The target is an Hpt domain-containing protein from Hymenobacter: MNPQFFIRPSSMHIGQLITATMGPPAPVHYDFSGLGKLAHDAGFVREIQHMFIDRVPGQLVQLETAIEAGDWTSIAHQAHSLKATFGNLCIEPGLGLLKEMEVIAYQHRDKLELRAILLGVAEAAEAVLGIFRQELGRAA

The starting design is a 65-residue minibinder: MSRPKRKARRIIIEVIFTGEVTDEDYEELLATLSEEDREELRRLRENDPDAFLDRFIDFAKEEYP

Backbone model:
């Protein structure tokens, strides 16, 4: 059964994409094993974490905007970009959702389904963002 | 002497966060490869974009010791 999600206001930040009424964020997996030897380069890992923090929140806002406008090209483009990010950082849940979103966008299928998927992606992204911000603040 | 590392590092980061390879970065990496590896990347770019991205970033990682 697909849970009911209410439509969020259009100008919300990523942290506001996940409502408190859904309870605490679900666990997320991520790792740097996909980076090979670079996973052991602390400077490179910190640069990846900084880039994630700098880029992903804006991409999620752009994705929300594209979904509400029915802009299938923009939806596919943002989903593709985030898919590369989540894939290389082994982020689950989230990667599978982005693959599904890209397919739905190419099929021009259903805006309501895309809204539900976006909430799941945003939840995973928020969890990873929180961890990265904490790690970079502690290392700084 | 660390310029090849920085170029590969930037290329890897850009692919991770865009899922795309610019023509400039593509040609720069091709110039470092054998003709066999160049042909592999050309084929993948035309026929299997997801495999292309994976293979391209693997080659870029080999330029980063």
């Amino acid at each position: 059964m697909n849970p009911q999600f209410f439509i969020r206001p259009s100008s919300m930040h990523i942290g506001q994409l996940i409502t408190a009424t859904m309870g605490p964020p679900a666990p997320v997996h991520y790792d740097f094993s996909g980076l090979g030897k670079l996973a052991h380069d602390a400077g490179f890992v910190r640069e990846i974490q900084h880039m994630f923090i700098d880029r992903v929140p804006g991409q999620l806002v752009q994705l929300e905007t594209a979904i509400e406008a029915g802009d299938w090209t923009s939806i596919a483009h943002q989903a593709h970009s985030l898919k590369a990010t989540f894939g290389n950082l082994c982020i689950e849940p989230g990667l599978g959702l982005l693959k599904e979103m890209e397919v739905i966008a190419y099929q021009h299928r259903d805006k309501l389904e895309l809204r539900a998927i976006l909430l799941g992606v945003a939840e995973a992204a928020e969890a990873v963002l929180g961890i990265f911000r904490q790690e970079l603040g502690r290392a700084a | 002497m660390s310029r090849p590392k920085r170029k590969a590092r930037r290329i890897i980061i850009e692919v991770i966060f865009t899922g795309e390879v610019t023509d400039e970065d593509y040609e720069e990496l091709l110039a470092t490869l054998s003709e066999e590896d160049r042909e592999e990347l050309r084929r993948l770019r035309e026929n299997d974009p997801d495999a292309f991205l994976d293979r391209f970033i693997d080659f870029a990682k080999e330029e980063y010791p």

The site is mostly helical. It includes a nonpolar patch formed by target Phe44, Ile48, Met51 and Phe52, a stretch from His80 to Asn88, and a loop carrying Gly34 and Leu35, with Lys37 and Leu38 alongside. The binder approaches with helix 1, helix 4 and nearby loops. All structures and binding outcomes here come from computation, not experiment. Each mutant is compared with the template, the best design up to that point.

Mutating binder phenylalanine 17 to glutamine, in helix 1, lowers predicted affinity. Phe17 rests against target Ile48, Met51, Phe52, Arg55 and Thr85. Glutamine retains Met51 and Arg55 and adds a backbone hydrogen bond to Ser81, but its polar amide appears a poor substitute for the ring.

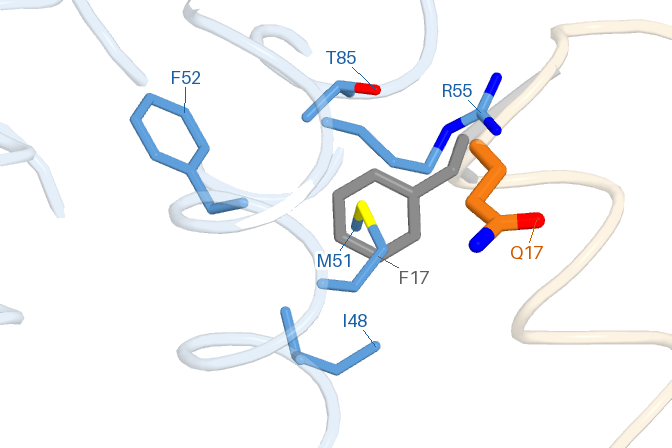
Phenylalanine 17 to glutamine near target Ile48, Met51, Phe52, Arg55 and Thr85, with the old side chain gray, the new one orange and target residues blue. Throughout, dashed lines are the polar contacts of just the one model drawn; the text counts only contacts that most of the models share.

Phenylalanine 17 to tyrosine is predicted to bind far worse. The ring keeps most of its neighbors, and hydrogen bonds form with the target backbone at Ile48 and Phe52, but packing against Ile48 disappears. The pocket may lack room for the added hydroxyl.

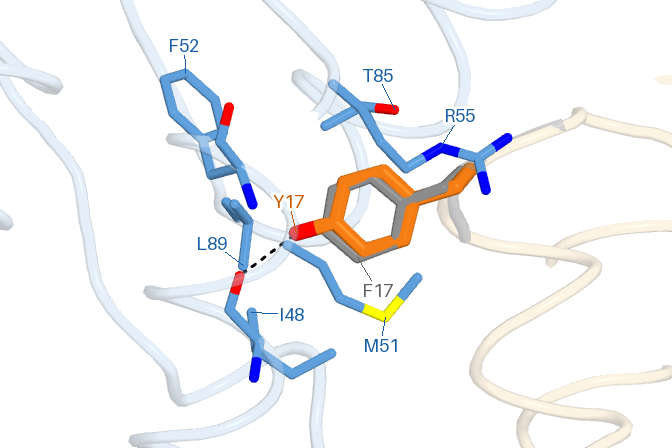
Phenylalanine 17 to tyrosine, with target Ile48, Met51, Phe52, Arg55, Thr85 and Leu89.

With phenylalanine 17 to leucine, predicted affinity is much lower. Leucine packs against only target Met51 and Arg55, giving up Ile48 and Phe52, although its backbone bonds to Ser81 and Thr85. Hydrophobicity alone seems insufficient without the reach and flat shape of the ring.

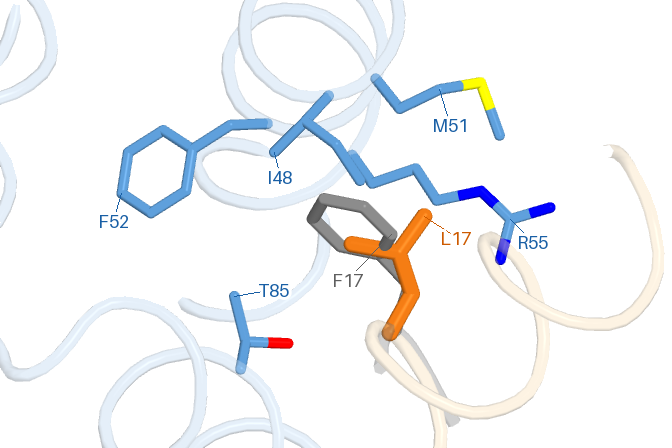
Phenylalanine 17 to leucine, with target Ile48, Met51, Phe52, Arg55 and Thr85.

Isoleucine 16 to lysine, also in helix 1, is far inferior by the score. Ile16 lies against target Asn88 and makes backbone hydrogen bonds with Thr85. The mutant yields no reliable model of the complex, so its contacts are unknown; a long, charged side chain may be hard to accommodate here.

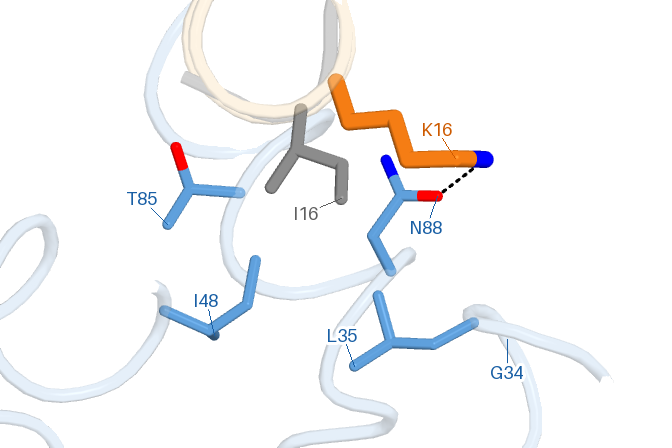
Isoleucine 16 to lysine, with target Gly34, Leu35, Ile48, Thr85 and Asn88.

Isoleucine 16 to serine is predicted to bind much worse, and its position on the target is likewise uncertain. Since a small polar residue fares like a long charged one, nonpolar bulk probably helps seat the binder against target Thr85 and Asn88.

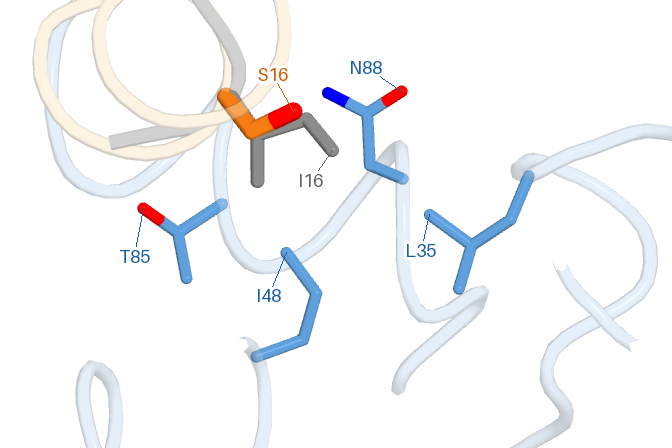
Isoleucine 16 to serine, with target Leu35, Ile48, Thr85 and Asn88.

Isoleucine 13 to methionine leaves predicted affinity about the same. This helix 1 residue keeps its contacts with target Phe44, Glu47 and Met51 and now reaches Ile48, while binder Arg9 and Glu20 each lose a hydrogen bond. Either nonpolar side chain appears adequate.

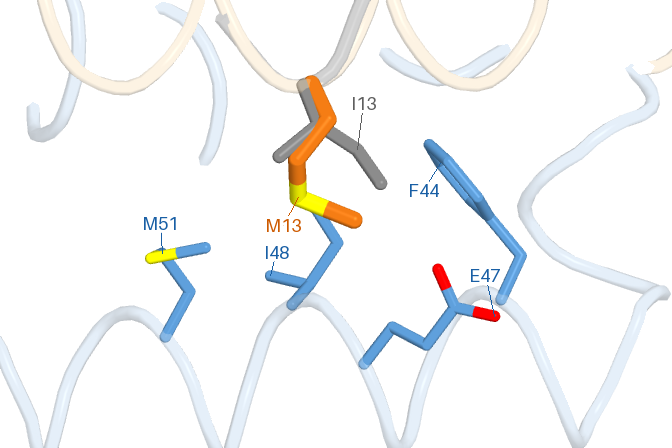
Isoleucine 13 to methionine, with target Phe44, Glu47, Ile48 and Met51.

Lysine 61 to isoleucine, in helix 4, is predicted to bind better. Lysine touches target Leu35 and donates a hydrogen bond to the Gly34 backbone. Isoleucine gives up that bond but packs against Leu35, Lys37 and Leu38, and binder Ile12 gains contact with target Phe44. A compact, branched hydrocarbon plausibly suits the two leucines. This mutant becomes the template.

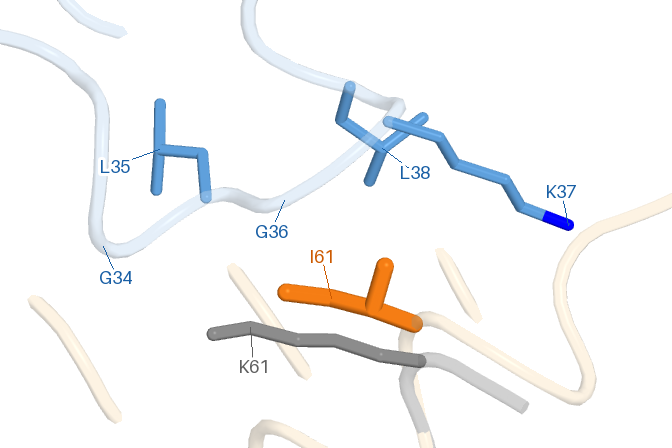
Lysine 61 to isoleucine, with target Gly34, Leu35, Gly36, Lys37 and Leu38.

Isoleucine 12 to leucine, in helix 1, is inferior by the score. Both isomers touch target Phe44, so the direct contact does not explain the result. Backbone hydrogen bonds from binder residues 16 to 18 rearrange, including loss of one from Ile16 to target Thr85, which suggests that the altered branching shifts the helix.

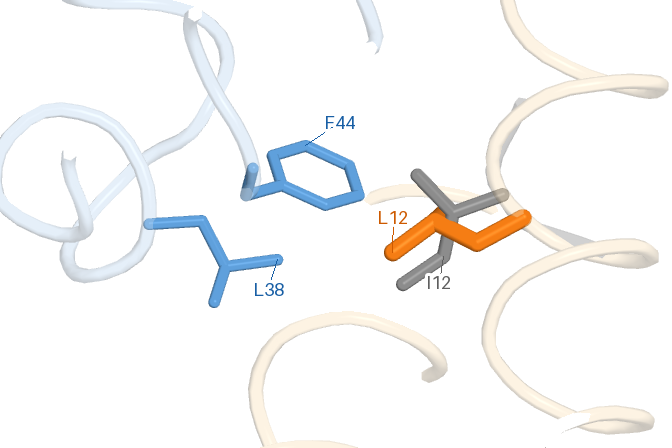
Isoleucine 12 to leucine, with target Leu38 and Phe44.

Leucine 53 to glutamine, in helix 4, makes little difference to predicted binding. Leucine has no persistent target contact, whereas glutamine forms a hydrogen bond with target Asn88. That bond may only repay the cost of displacing water from the two amides.

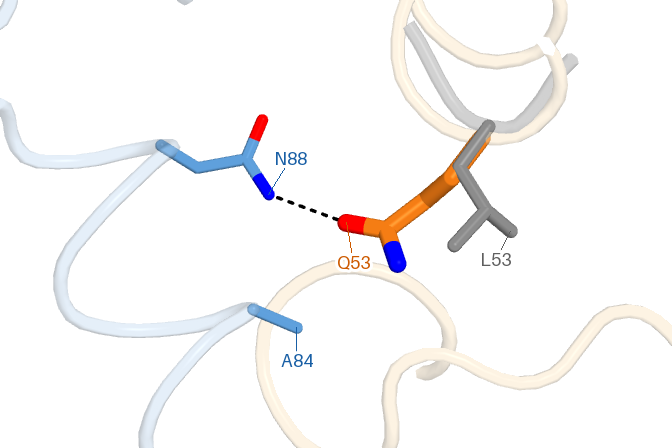
Leucine 53 to glutamine, with target Ala84 and Asn88.

Arginine 9 to isoleucine, in helix 1, is comparable to the template by the score. The salt bridge to target Glu47 and the hydrogen bond to the Gly43 backbone vanish, leaving contact with Phe44. Binder Tyr64 gains contacts with target Lys37 and Asp41, which may compensate.

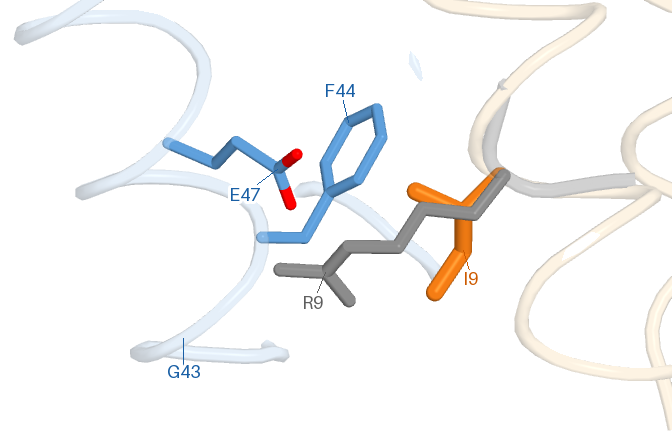
Arginine 9 to isoleucine, with target Gly43, Phe44 and Glu47.

For tyrosine 64 to glutamine, in the binder's C-terminal loop, predicted affinity is essentially unchanged. Both residues lie against target Leu38 and use their backbone to bond with Lys37, so the aromatic ring appears dispensable.

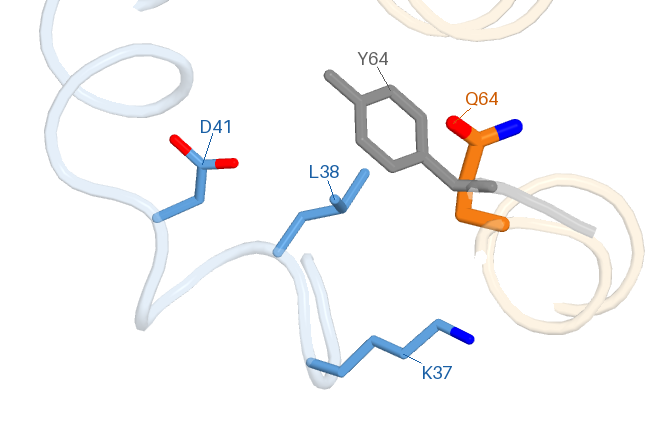
Tyrosine 64 to glutamine, with target Lys37, Leu38 and Asp41.

Phenylalanine 17 to tyrosine, now on the Ile61 template, is predicted to bind worse. Hydrogen bonds to the target backbone at Ile48 and Phe52 again replace packing against Ile48. The repeated pattern supports a pocket better suited to an unsubstituted ring.

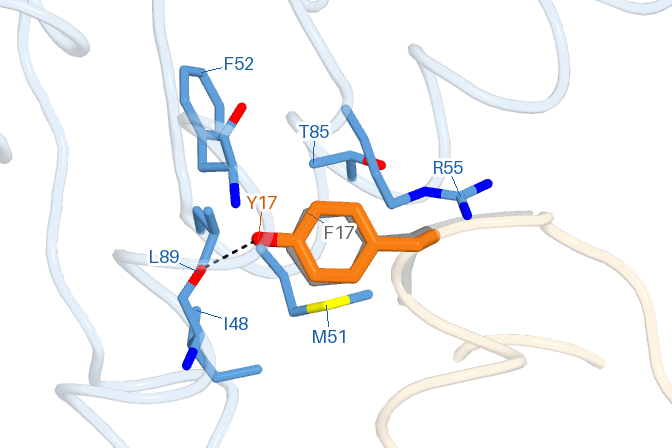
Phenylalanine 17 to tyrosine on the Ile61 template, with target Ile48, Met51, Phe52, Arg55, Thr85 and Leu89.

Isoleucine 61 to methionine sharply lowers predicted affinity. Methionine still touches target Leu35 and Leu38, and trades packing against Lys37 for a backbone hydrogen bond to it. So modest a change in contacts hardly accounts for the loss, though methionine, like lysine, is unbranched and flexible and may fit less snugly.

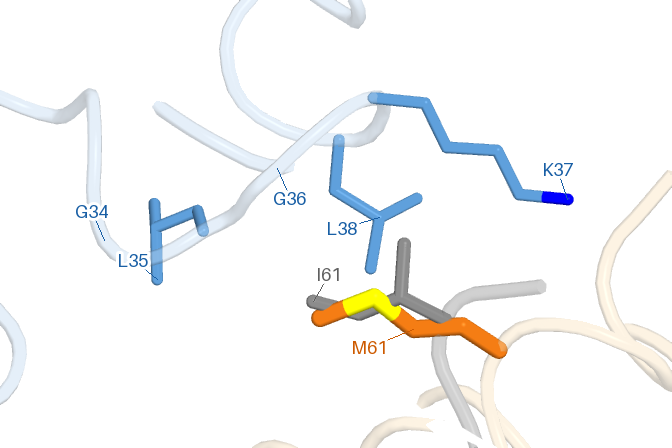
Isoleucine 61 to methionine, with target Gly34, Leu35, Gly36, Lys37 and Leu38.

Glutamate 62 to tryptophan, in helix 4, is predicted to bind about as well as the template. Either side chain only grazes target Lys37, so the position is probably too peripheral for charge or size to matter much.

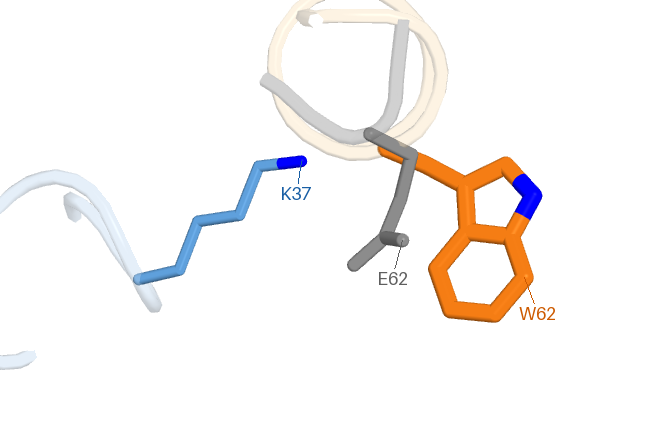
Glutamate 62 to tryptophan, with target Lys37.

Aspartate 54 to tyrosine, in helix 4, is superior by the score. Aspartate makes no lasting target contact, whereas tyrosine lies against target Gly87 and Asn88. Glycine has no side chain, which likely leaves a shallow surface for a flat ring to cover. Binder Leu53 also gains contact with target Ala84, and binder Arg9 exchanges its Gly43 bond for a salt bridge with Asp41, while Ile61 loses touch with Lys37. The mutation joins Ile61 in the template.

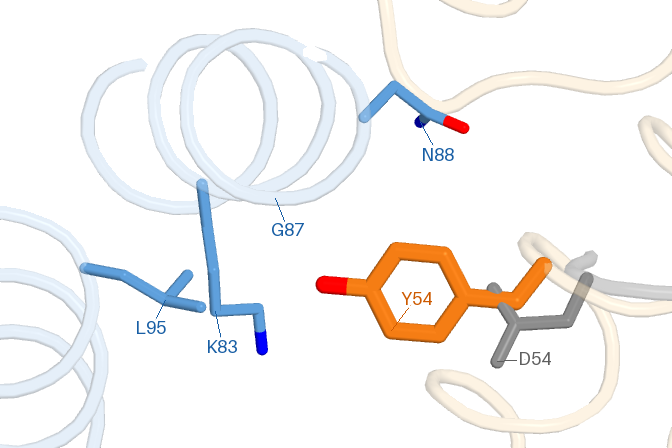
Aspartate 54 to tyrosine, with target Lys83, Gly87, Asn88 and Leu95.

Arginine 9 to histidine gives lower predicted affinity. Arg9 in this template forms salt bridges with target Asp41 and Glu47; the shorter, mostly neutral histidine makes neither and rests against Leu38 and Phe44. Lost charge pairing may contribute, but isoleucine was tolerated earlier, so the cost could depend on the second salt bridge or on histidine's own fit.

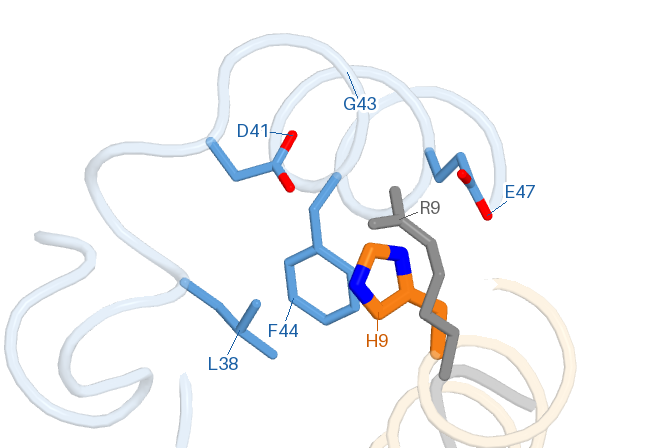
Arginine 9 to histidine, with target Leu38, Asp41, Gly43, Phe44 and Glu47.

The best design overall carries lysine 61 to isoleucine and aspartate 54 to tyrosine. It is predicted to bind far better than the starting design, and its interface is modelled with confidence.

Its sequence is: MSRPKRKARRIIIEVIFTGEVTDEDYEELLATLSEEDREELRRLRENDPDAFLYRFIDFAIEEYP

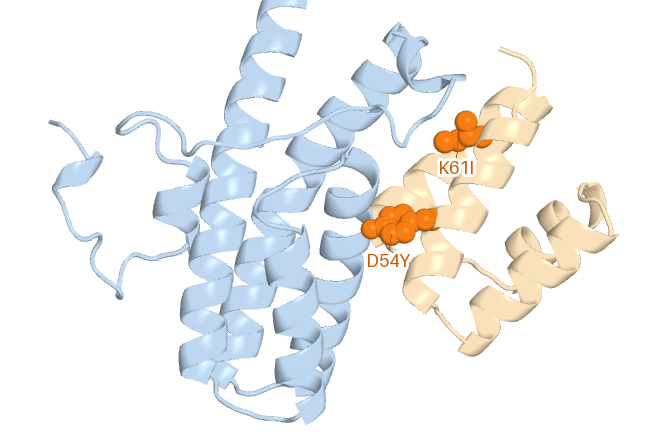
The whole final complex, with the target pale blue, the binder pale orange and the side chains that differ from the start as orange spheres.

Against this target, the predictions favor closely fitted nonpolar and aromatic side chains on two binder helices. In helix 1, they favor phenylalanine at 17 against target Ile48, Met51 and Phe52, isoleucine at 16 beside Thr85 and Asn88, and isoleucine at 12 on Phe44, with isoleucine or methionine at 13. In helix 4, they favor isoleucine at 61 against target Leu35 and Leu38, and tyrosine at 54 over Gly87 and Asn88. Arginine at 9 pairs with target Asp41 and Glu47, although its charge is not always needed, and binder positions 53, 62 and 64 tolerate the substitutions tried. The predictions disfavor polar residues at 16, glutamine, leucine or tyrosine at 17, leucine at 12, histidine at 9, and long, flexible side chains at 61. Here, new hydrogen bonds do not appear to make up for lost packing.